A helical minibinder against a bacterial cold-shock protein

The binder covered a face of the bacterial cold-shock protein where aromatic side chains project from β-strands, bordered by charged residues. In this protein family, that face ordinarily holds single-stranded nucleic acids.

Target sequence: MQQGTVKWFNEQKGYGFIEPSEGGNDIFVHISAVQQAGMQTLREGQKIGFEPQQDPKTNKTSAGNLQEVA

Starting design, 84 residues: SSPEERRRRRNLRMLRSMVRIFAGFTDDREDFRDVVRAMAETLRRRGVSARRIIAALREIEDEFPKELREGVEEVIRELERLAQ

Two binder helices formed the starting interface. Helix 1 lay across the target's Trp8, Tyr15, Phe17 and Phe28, while helix 2 shared part of this aromatic patch and reached the target's loop residues Lys13 and Glu44. Every structure and effect on binding described here was computed rather than measured. Each round began from the best design so far and was judged against it, and mutations were carried forward only where stated.

Round 1. Ser17Asn changed a helix 1 serine that formed a hydrogen bond with the target's Asp26. The mutation was predicted to impair binding. Asn17 made no lasting contact with the target, which suggests that its longer side chain could not place a donor where the serine hydroxyl had been.

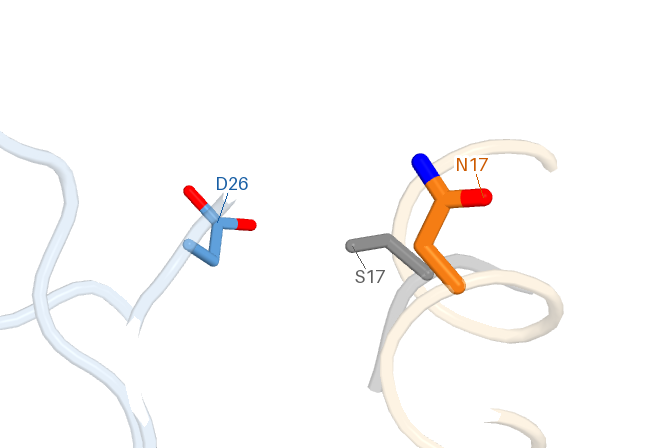
Ser17Asn beside target Asp26, with the old side chain in gray, the new one in orange and the target residue in blue. Here and below, any dashes link polar atoms that lie close in one sampled model; the text counts only contacts that most of the models share.

Round 2. Phe22Tyr in helix 1 was paired with Ala38Ile in helix 2. Phe22 had rested on the target's Tyr15 and Phe28, and Ala38 on its Lys13. The modelled interaction got weaker. Both positions kept their partners, Ile38 also reached target Trp8, and binder Asp31 gained a salt bridge to Lys13. These contacts did not explain the decline, and neither mutation could be singled out.

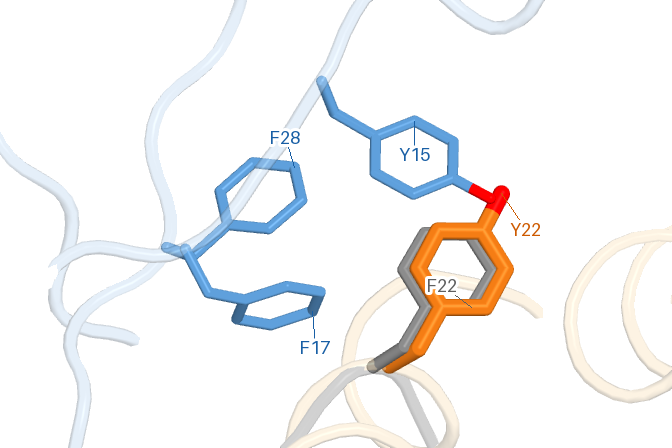
Phe22Tyr with target Tyr15, Phe17 and Phe28.

Round 3. Phe22Leu put an aliphatic side chain in place of the same ring, which lay against target Tyr15 and Phe28. This variant was predicted to bind worse. Leu22 touched only Tyr15, and binder Ser17 lost its hydrogen bond, although Asp31 again paired with target Lys13. In this setting, leucine apparently covered too little of the aromatic patch.

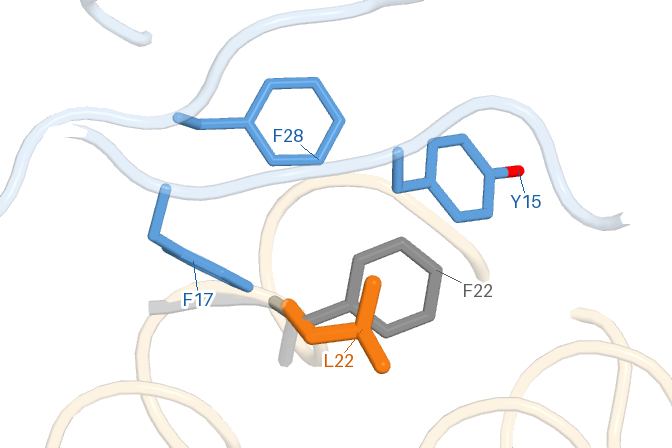
Phe22Leu with target Tyr15, Phe17 and Phe28.

Round 4. Ala38Gln lengthened the small helix 2 residue that touched target Lys13. It was predicted to be severely damaging. The binder could no longer be placed reliably on the target, so no new contacts could be read. A long polar side chain may have been hard to accommodate there without partners for its amide.

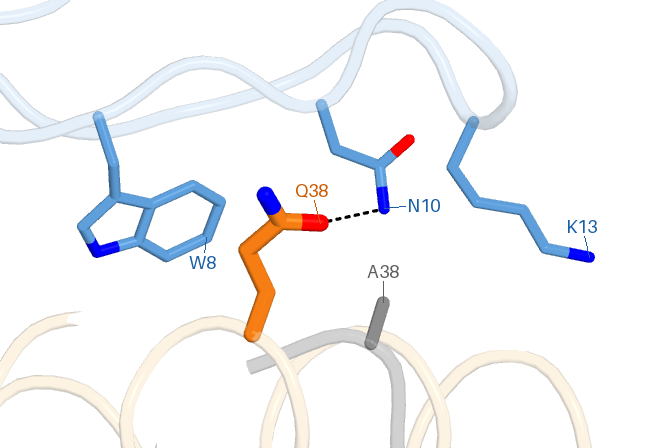
Ala38Gln near target Trp8, Asn10 and Lys13.

Round 5. Met39Ala and Arg46Ala shortened two helix 2 side chains. The methionine had covered target Trp8 and Phe17, and the arginine had formed a salt bridge with target Glu44. Together the mutations were predicted to impair binding greatly, and no dependable model of the complex emerged. Removing nonpolar packing and a charge pair at once probably cost too much, though the share of each was unknown.

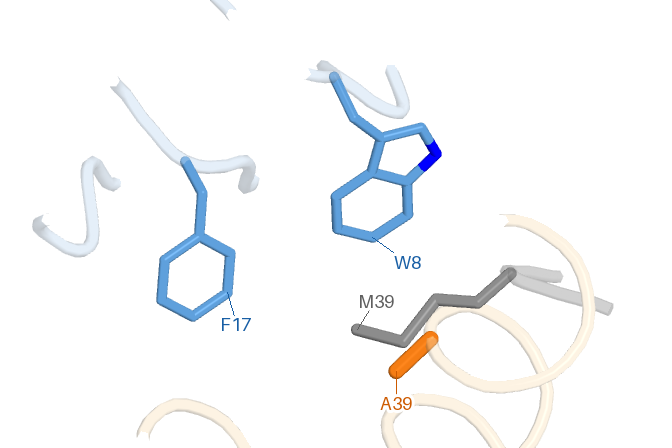
Met39Ala with target Trp8 and Phe17.

Round 6. Met18Ile introduced a β-branched residue into helix 1, where methionine had spanned target Trp8 and Phe17. Predicted binding was worse. Ile18 retained only Phe17, and binder Met39 lost its own contact with that ring. With its bulk close to the backbone, isoleucine probably lacked the reach this position needed.

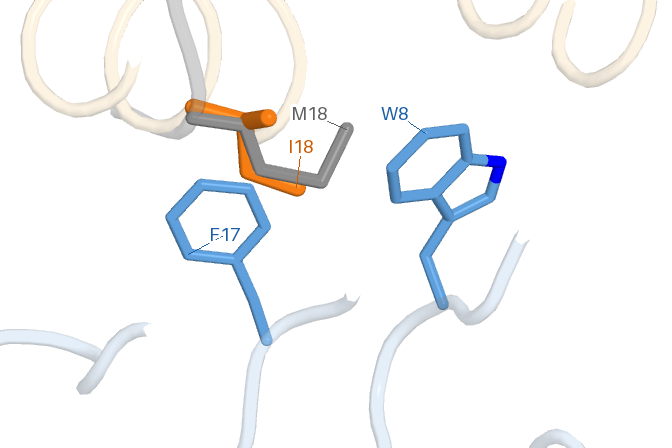
Met18Ile with target Trp8 and Phe17.

Round 7. Asp34Thr replaced a helix 2 carboxylate that only grazed target Lys13. The change was predicted to be damaging, even though Thr34 settled against the lysine. One plausible reading is that a negative charge near Lys13 was worth more than closer packing, since electrostatic attraction does not require direct contact.

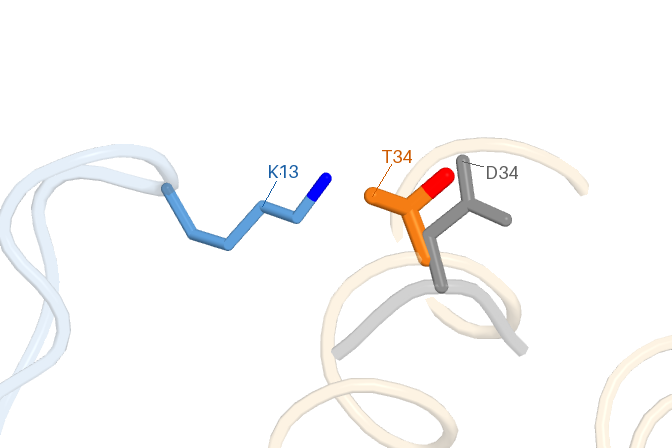
Asp34Thr beside target Lys13.

Round 8. Met18Tyr was combined with Glu73Arg. Met18 had touched target Trp8 and Phe17, whereas Glu73, in helix 4, had no persistent partner on the target. The pair was predicted to improve binding, and both mutations were carried forward. Tyr18 lay against target Lys7, Phe17 and Asp26 and hydrogen-bonded to Asp26, while Arg73 stayed out of contact. Binder Met14 let go of Lys7, and Ser17 and Ile21 of Asp26. Tyrosine, offering a ring and a donor in one side chain, seemed the likelier source of the gain, but this round did not separate the two mutations.

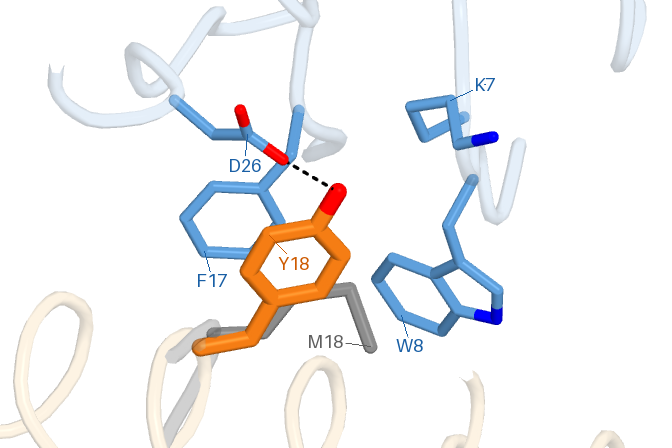
Met18Tyr among target Lys7, Trp8, Phe17 and Asp26.

Round 9. Ile21Val trimmed a helix 1 residue that sat on target Phe17, and Met39Phe enlarged the helix 2 residue over target Trp8 and Phe17. The modelled interaction became much weaker. Val21 touched Phe17 and Phe28, Phe39 touched only Trp8, and binder Tyr18 lost target Lys7. A rigid ring at position 39 may have fitted poorly, or valine may have packed more loosely; the modest shifts in contact did not account for so large an effect.

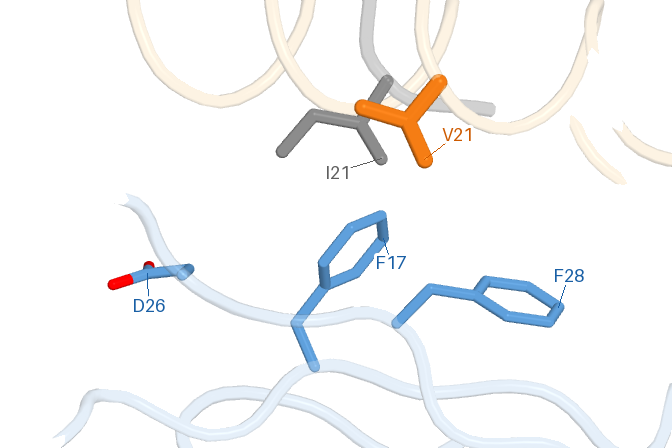
Ile21Val with target Phe17, Asp26 and Phe28.

Round 10. Val35Pro altered a helix 2 residue in contact with target Lys13 and Tyr15. The resulting design was predicted to bind far worse, and its position on the target was uncertain. Proline lacks the backbone NH needed for helical hydrogen bonding, so it probably distorted a helix that supplied much of the interface.

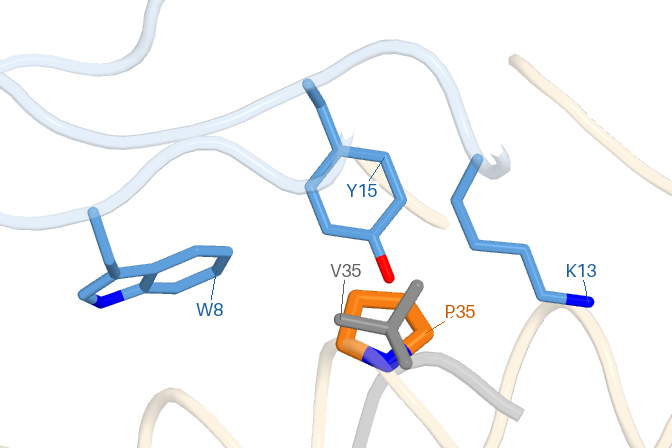
Val35Pro near target Trp8, Lys13 and Tyr15.

Round 11. Met39Leu exchanged the methionine on target Trp8 and Phe17 for a branched side chain of similar volume. It was predicted to be advantageous and joined the best design so far. Leu39 touched only Trp8, while binder Phe25 regained a contact with target Ser62. Leucine is less flexible than methionine and favors helices, so it may have met the indole at a lower entropic cost. Reaching Phe17 from this position was evidently dispensable.

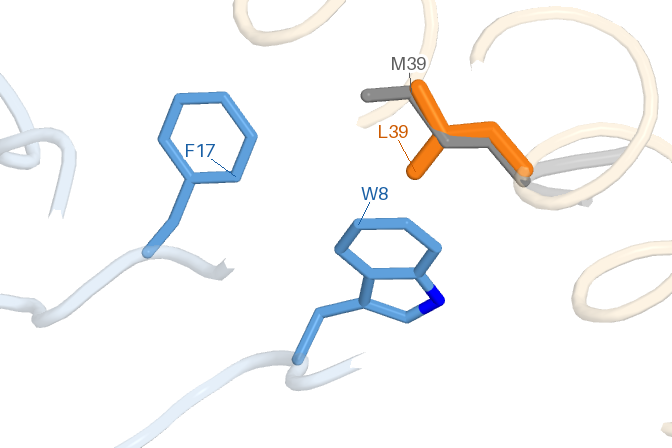
Met39Leu with target Trp8 and Phe17.

Round 12. Phe25Ser placed a small polar residue in helix 1, where the ring had nestled among target Phe28, Asp55, Thr58, Lys60 and Ser62. The mutation was predicted to impair binding severely. Ser25 merely brushed Phe28 and Lys60. The phenylalanine had probably anchored this end of the interface by burying a broad surface that serine could not cover.

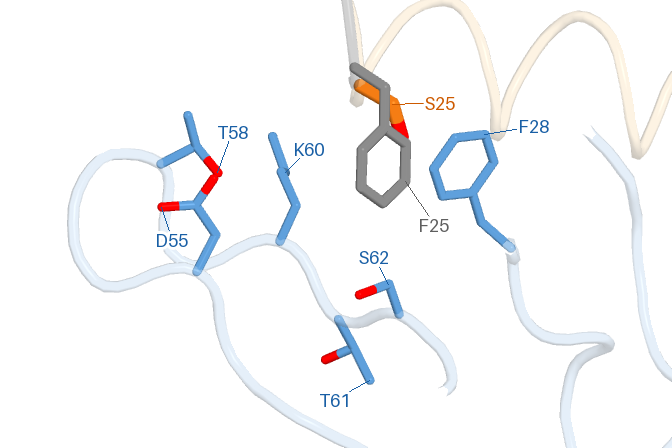
Phe25Ser among target Phe28, Asp55, Thr58, Lys60, Thr61 and Ser62.

Round 13. Arg46Ile substituted a nonpolar residue for the helix 2 arginine that paired with target Glu44. The modelled interaction weakened. Ile46 found no stable partner on the target, consistent with a position that needed length and positive charge to engage the glutamate in its loop.

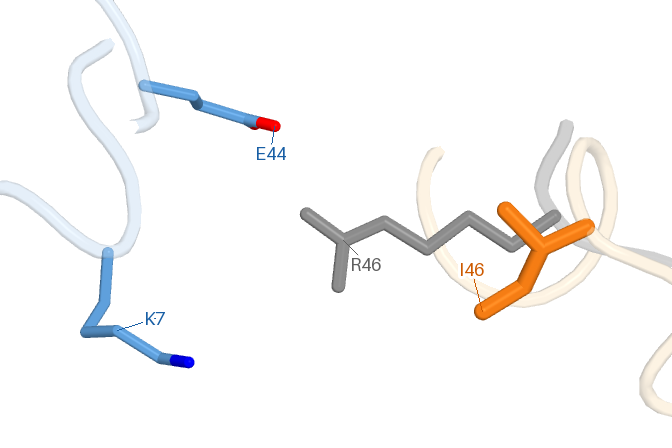
Arg46Ile with target Lys7 and Glu44.

Round 14. Phe22Tyr and Phe25Met changed neighboring rings on helix 1. The first had touched target Tyr15 and Phe28, and the second Phe28, Asp55, Thr58, Lys60 and Ser62. The combination was predicted to be damaging. Tyr22 kept the same partners, but Met25 held only Phe28 and Lys60. Reduced coverage at position 25 was a plausible cause, although Tyr22, never tested alone, could also have contributed.

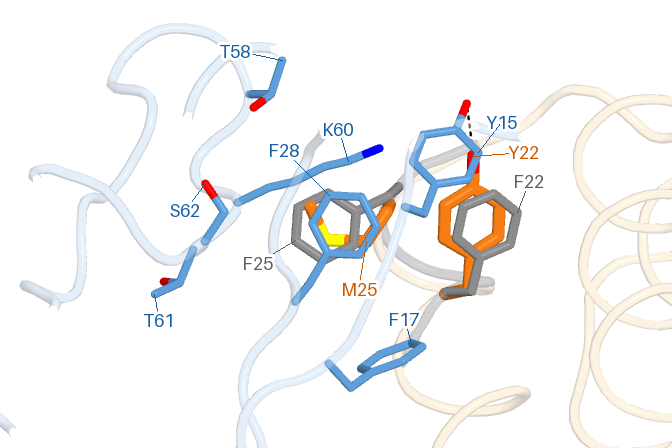
Phe25Met and Phe22Tyr with target residues including Tyr15, Phe28, Lys60 and Ser62.

Round 15. Phe22Leu again replaced the ring on target Tyr15 and Phe28, now in a binder carrying Tyr18, Leu39 and Arg73. This time the design was predicted to bind better, and the mutation was kept. Leu22 contacted target Tyr15, Phe17 and Phe28. Binder Asp31 formed a salt bridge with target Lys13 and both touched and hydrogen-bonded to Tyr15, while Tyr18 lost target Lys7. The salt bridge had also appeared in round 3, so it could hardly explain the reversal alone. More likely, the intervening mutations let the smaller leucine settle among the rings and brought Asp31 up to Tyr15.

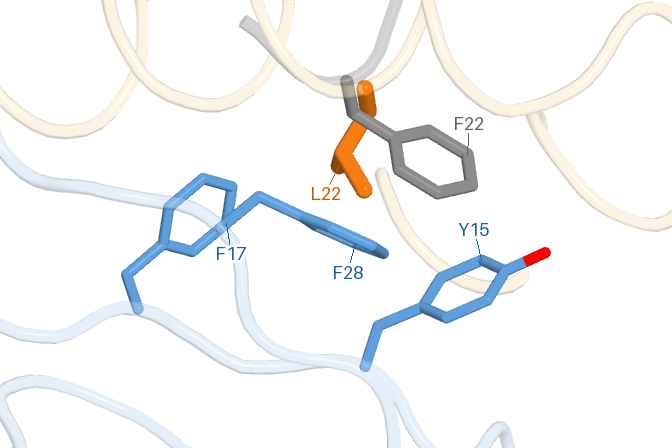
Phe22Leu with target Tyr15, Phe17 and Phe28.

Round 16. Tyr18Val was made together with Asp31Glu. Tyr18 had lain on target Phe17 and hydrogen-bonded to Asp26, while Asp31, in helix 2, had engaged target Lys13 and Tyr15. Predicted binding deteriorated sharply, leaving no trustworthy arrangement of the complex. Valine's side chain cannot donate a hydrogen bond, and glutamate carries its charge farther from the backbone, so either or both could have been responsible.

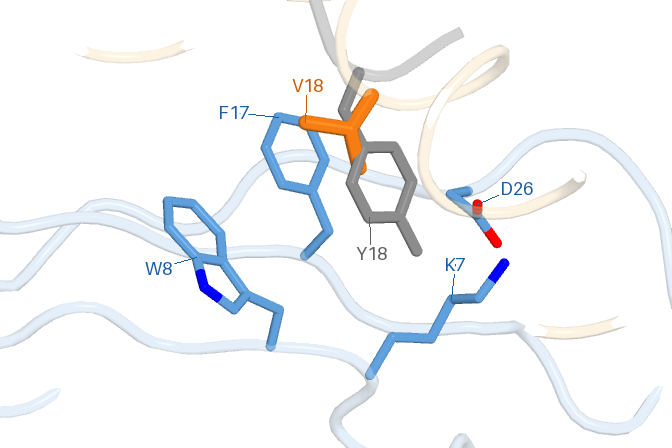
Tyr18Val among target Lys7, Trp8, Phe17 and Asp26.

Round 17. Tyr18Trp enlarged the ring that met target Phe17 and Asp26. It was predicted to be tolerated, with binding essentially unchanged, and the best design so far kept tyrosine. Trp18 preserved both contacts and the hydrogen bond to Asp26, and also reached target Lys7 and Trp8. An aromatic ring bearing a donor appeared to matter more than the additional surface.

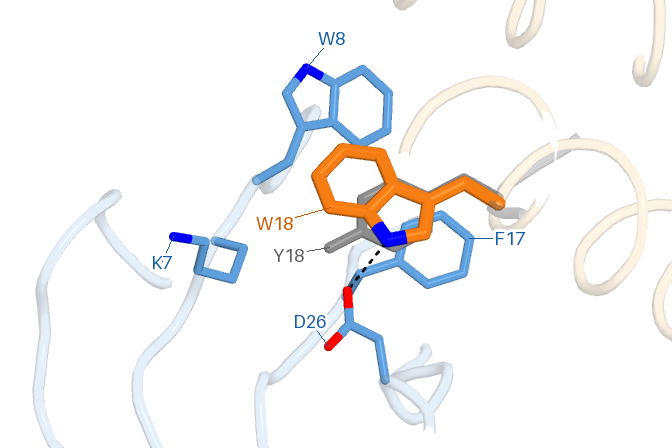
Tyr18Trp among target Lys7, Trp8, Phe17 and Asp26.

Round 18. Val35Ile added a carbon to the helix 2 side chain now lodged among target Trp8, Lys13 and Tyr15. The addition was predicted to impair binding. Ile35 kept those partners and gained target Asn10, but binder Phe25 lost Ser62, and Asp31 no longer packed against Tyr15. The extra bulk may have nudged the binder away from a better fit elsewhere.

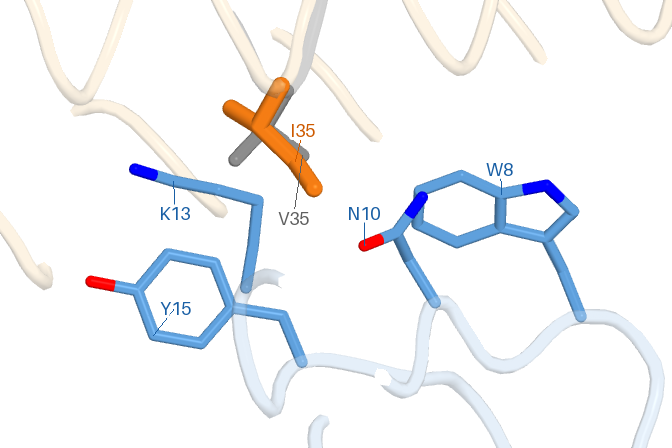
Val35Ile among target Trp8, Asn10, Lys13 and Tyr15.

Round 19. Tyr18Met restored the starting residue in place of the tyrosine that touched target Phe17 and hydrogen-bonded to Asp26. The modelled interaction got far weaker. Met18 contacted target Lys7, Trp8 and Phe17 but not Asp26. Binder Leu22 lost Phe17 and Phe28, and Asp31 lost its hydrogen bond to target Tyr15. Because Arg73 remained, this comparison isolated the value of Tyr18. It also echoed round 3, suggesting that Leu22 depended on its neighbor at position 18 to fit well.

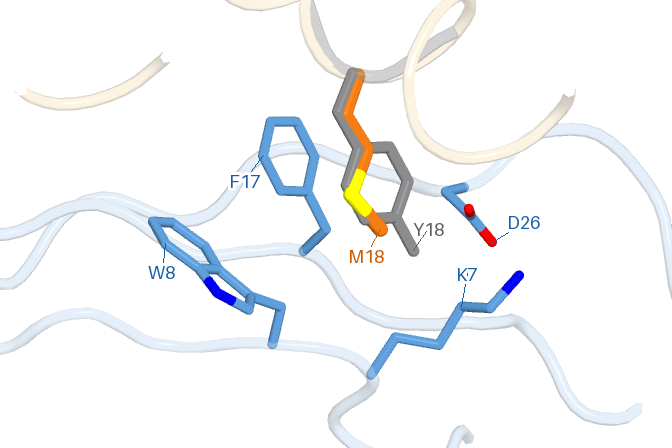
Tyr18Met among target Lys7, Trp8, Phe17 and Asp26.

The best design overall came from round 15 and carried Met18Tyr, Phe22Leu, Met39Leu and Glu73Arg. It was predicted to bind far better than the starting design, and its interface was modelled with confidence.

Final design: SSPEERRRRRNLRMLRSYVRILAGFTDDREDFRDVVRALAETLRRRGVSARRIIAALREIEDEFPKELREGVREVIRELERLAQ

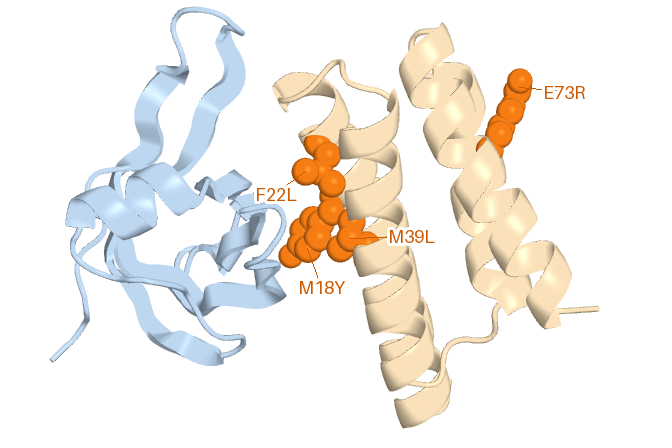
The whole final complex, with the target in pale blue, the binder in pale orange and the side chains that differ from the start as orange spheres.

Against this target, the predictions favored close nonpolar coverage of the aromatic patch, with polar partners around its edge. On binder helix 1, position 18 called for an aromatic donor, tyrosine or tryptophan, able to cover target Phe17 and bond to Asp26. Ile21 added packing on Phe17, and position 25 favored a large ring beside target Phe28, Lys60 and Ser62. Leucine surpassed phenylalanine at position 22 only with Tyr18 and Leu39 in place.

On helix 2, the predictions favored compact nonpolar residues around target Trp8, namely Val35, Ala38 and Leu39, accompanied by a hydrogen bond from Thr42, which was never varied. Binder Asp31 and Asp34 supplied negative charge for target Lys13, and Arg46 supplied positive charge for target Glu44. The predictions disfavored removing the charge at 34 or 46, shrinking residue 25, placing an aliphatic residue at 18, enlarging residues 35 or 38, and putting proline within helix 2. Additional contacts did not by themselves mean better predicted binding, and the value of a mutation could reverse once its neighbors had changed.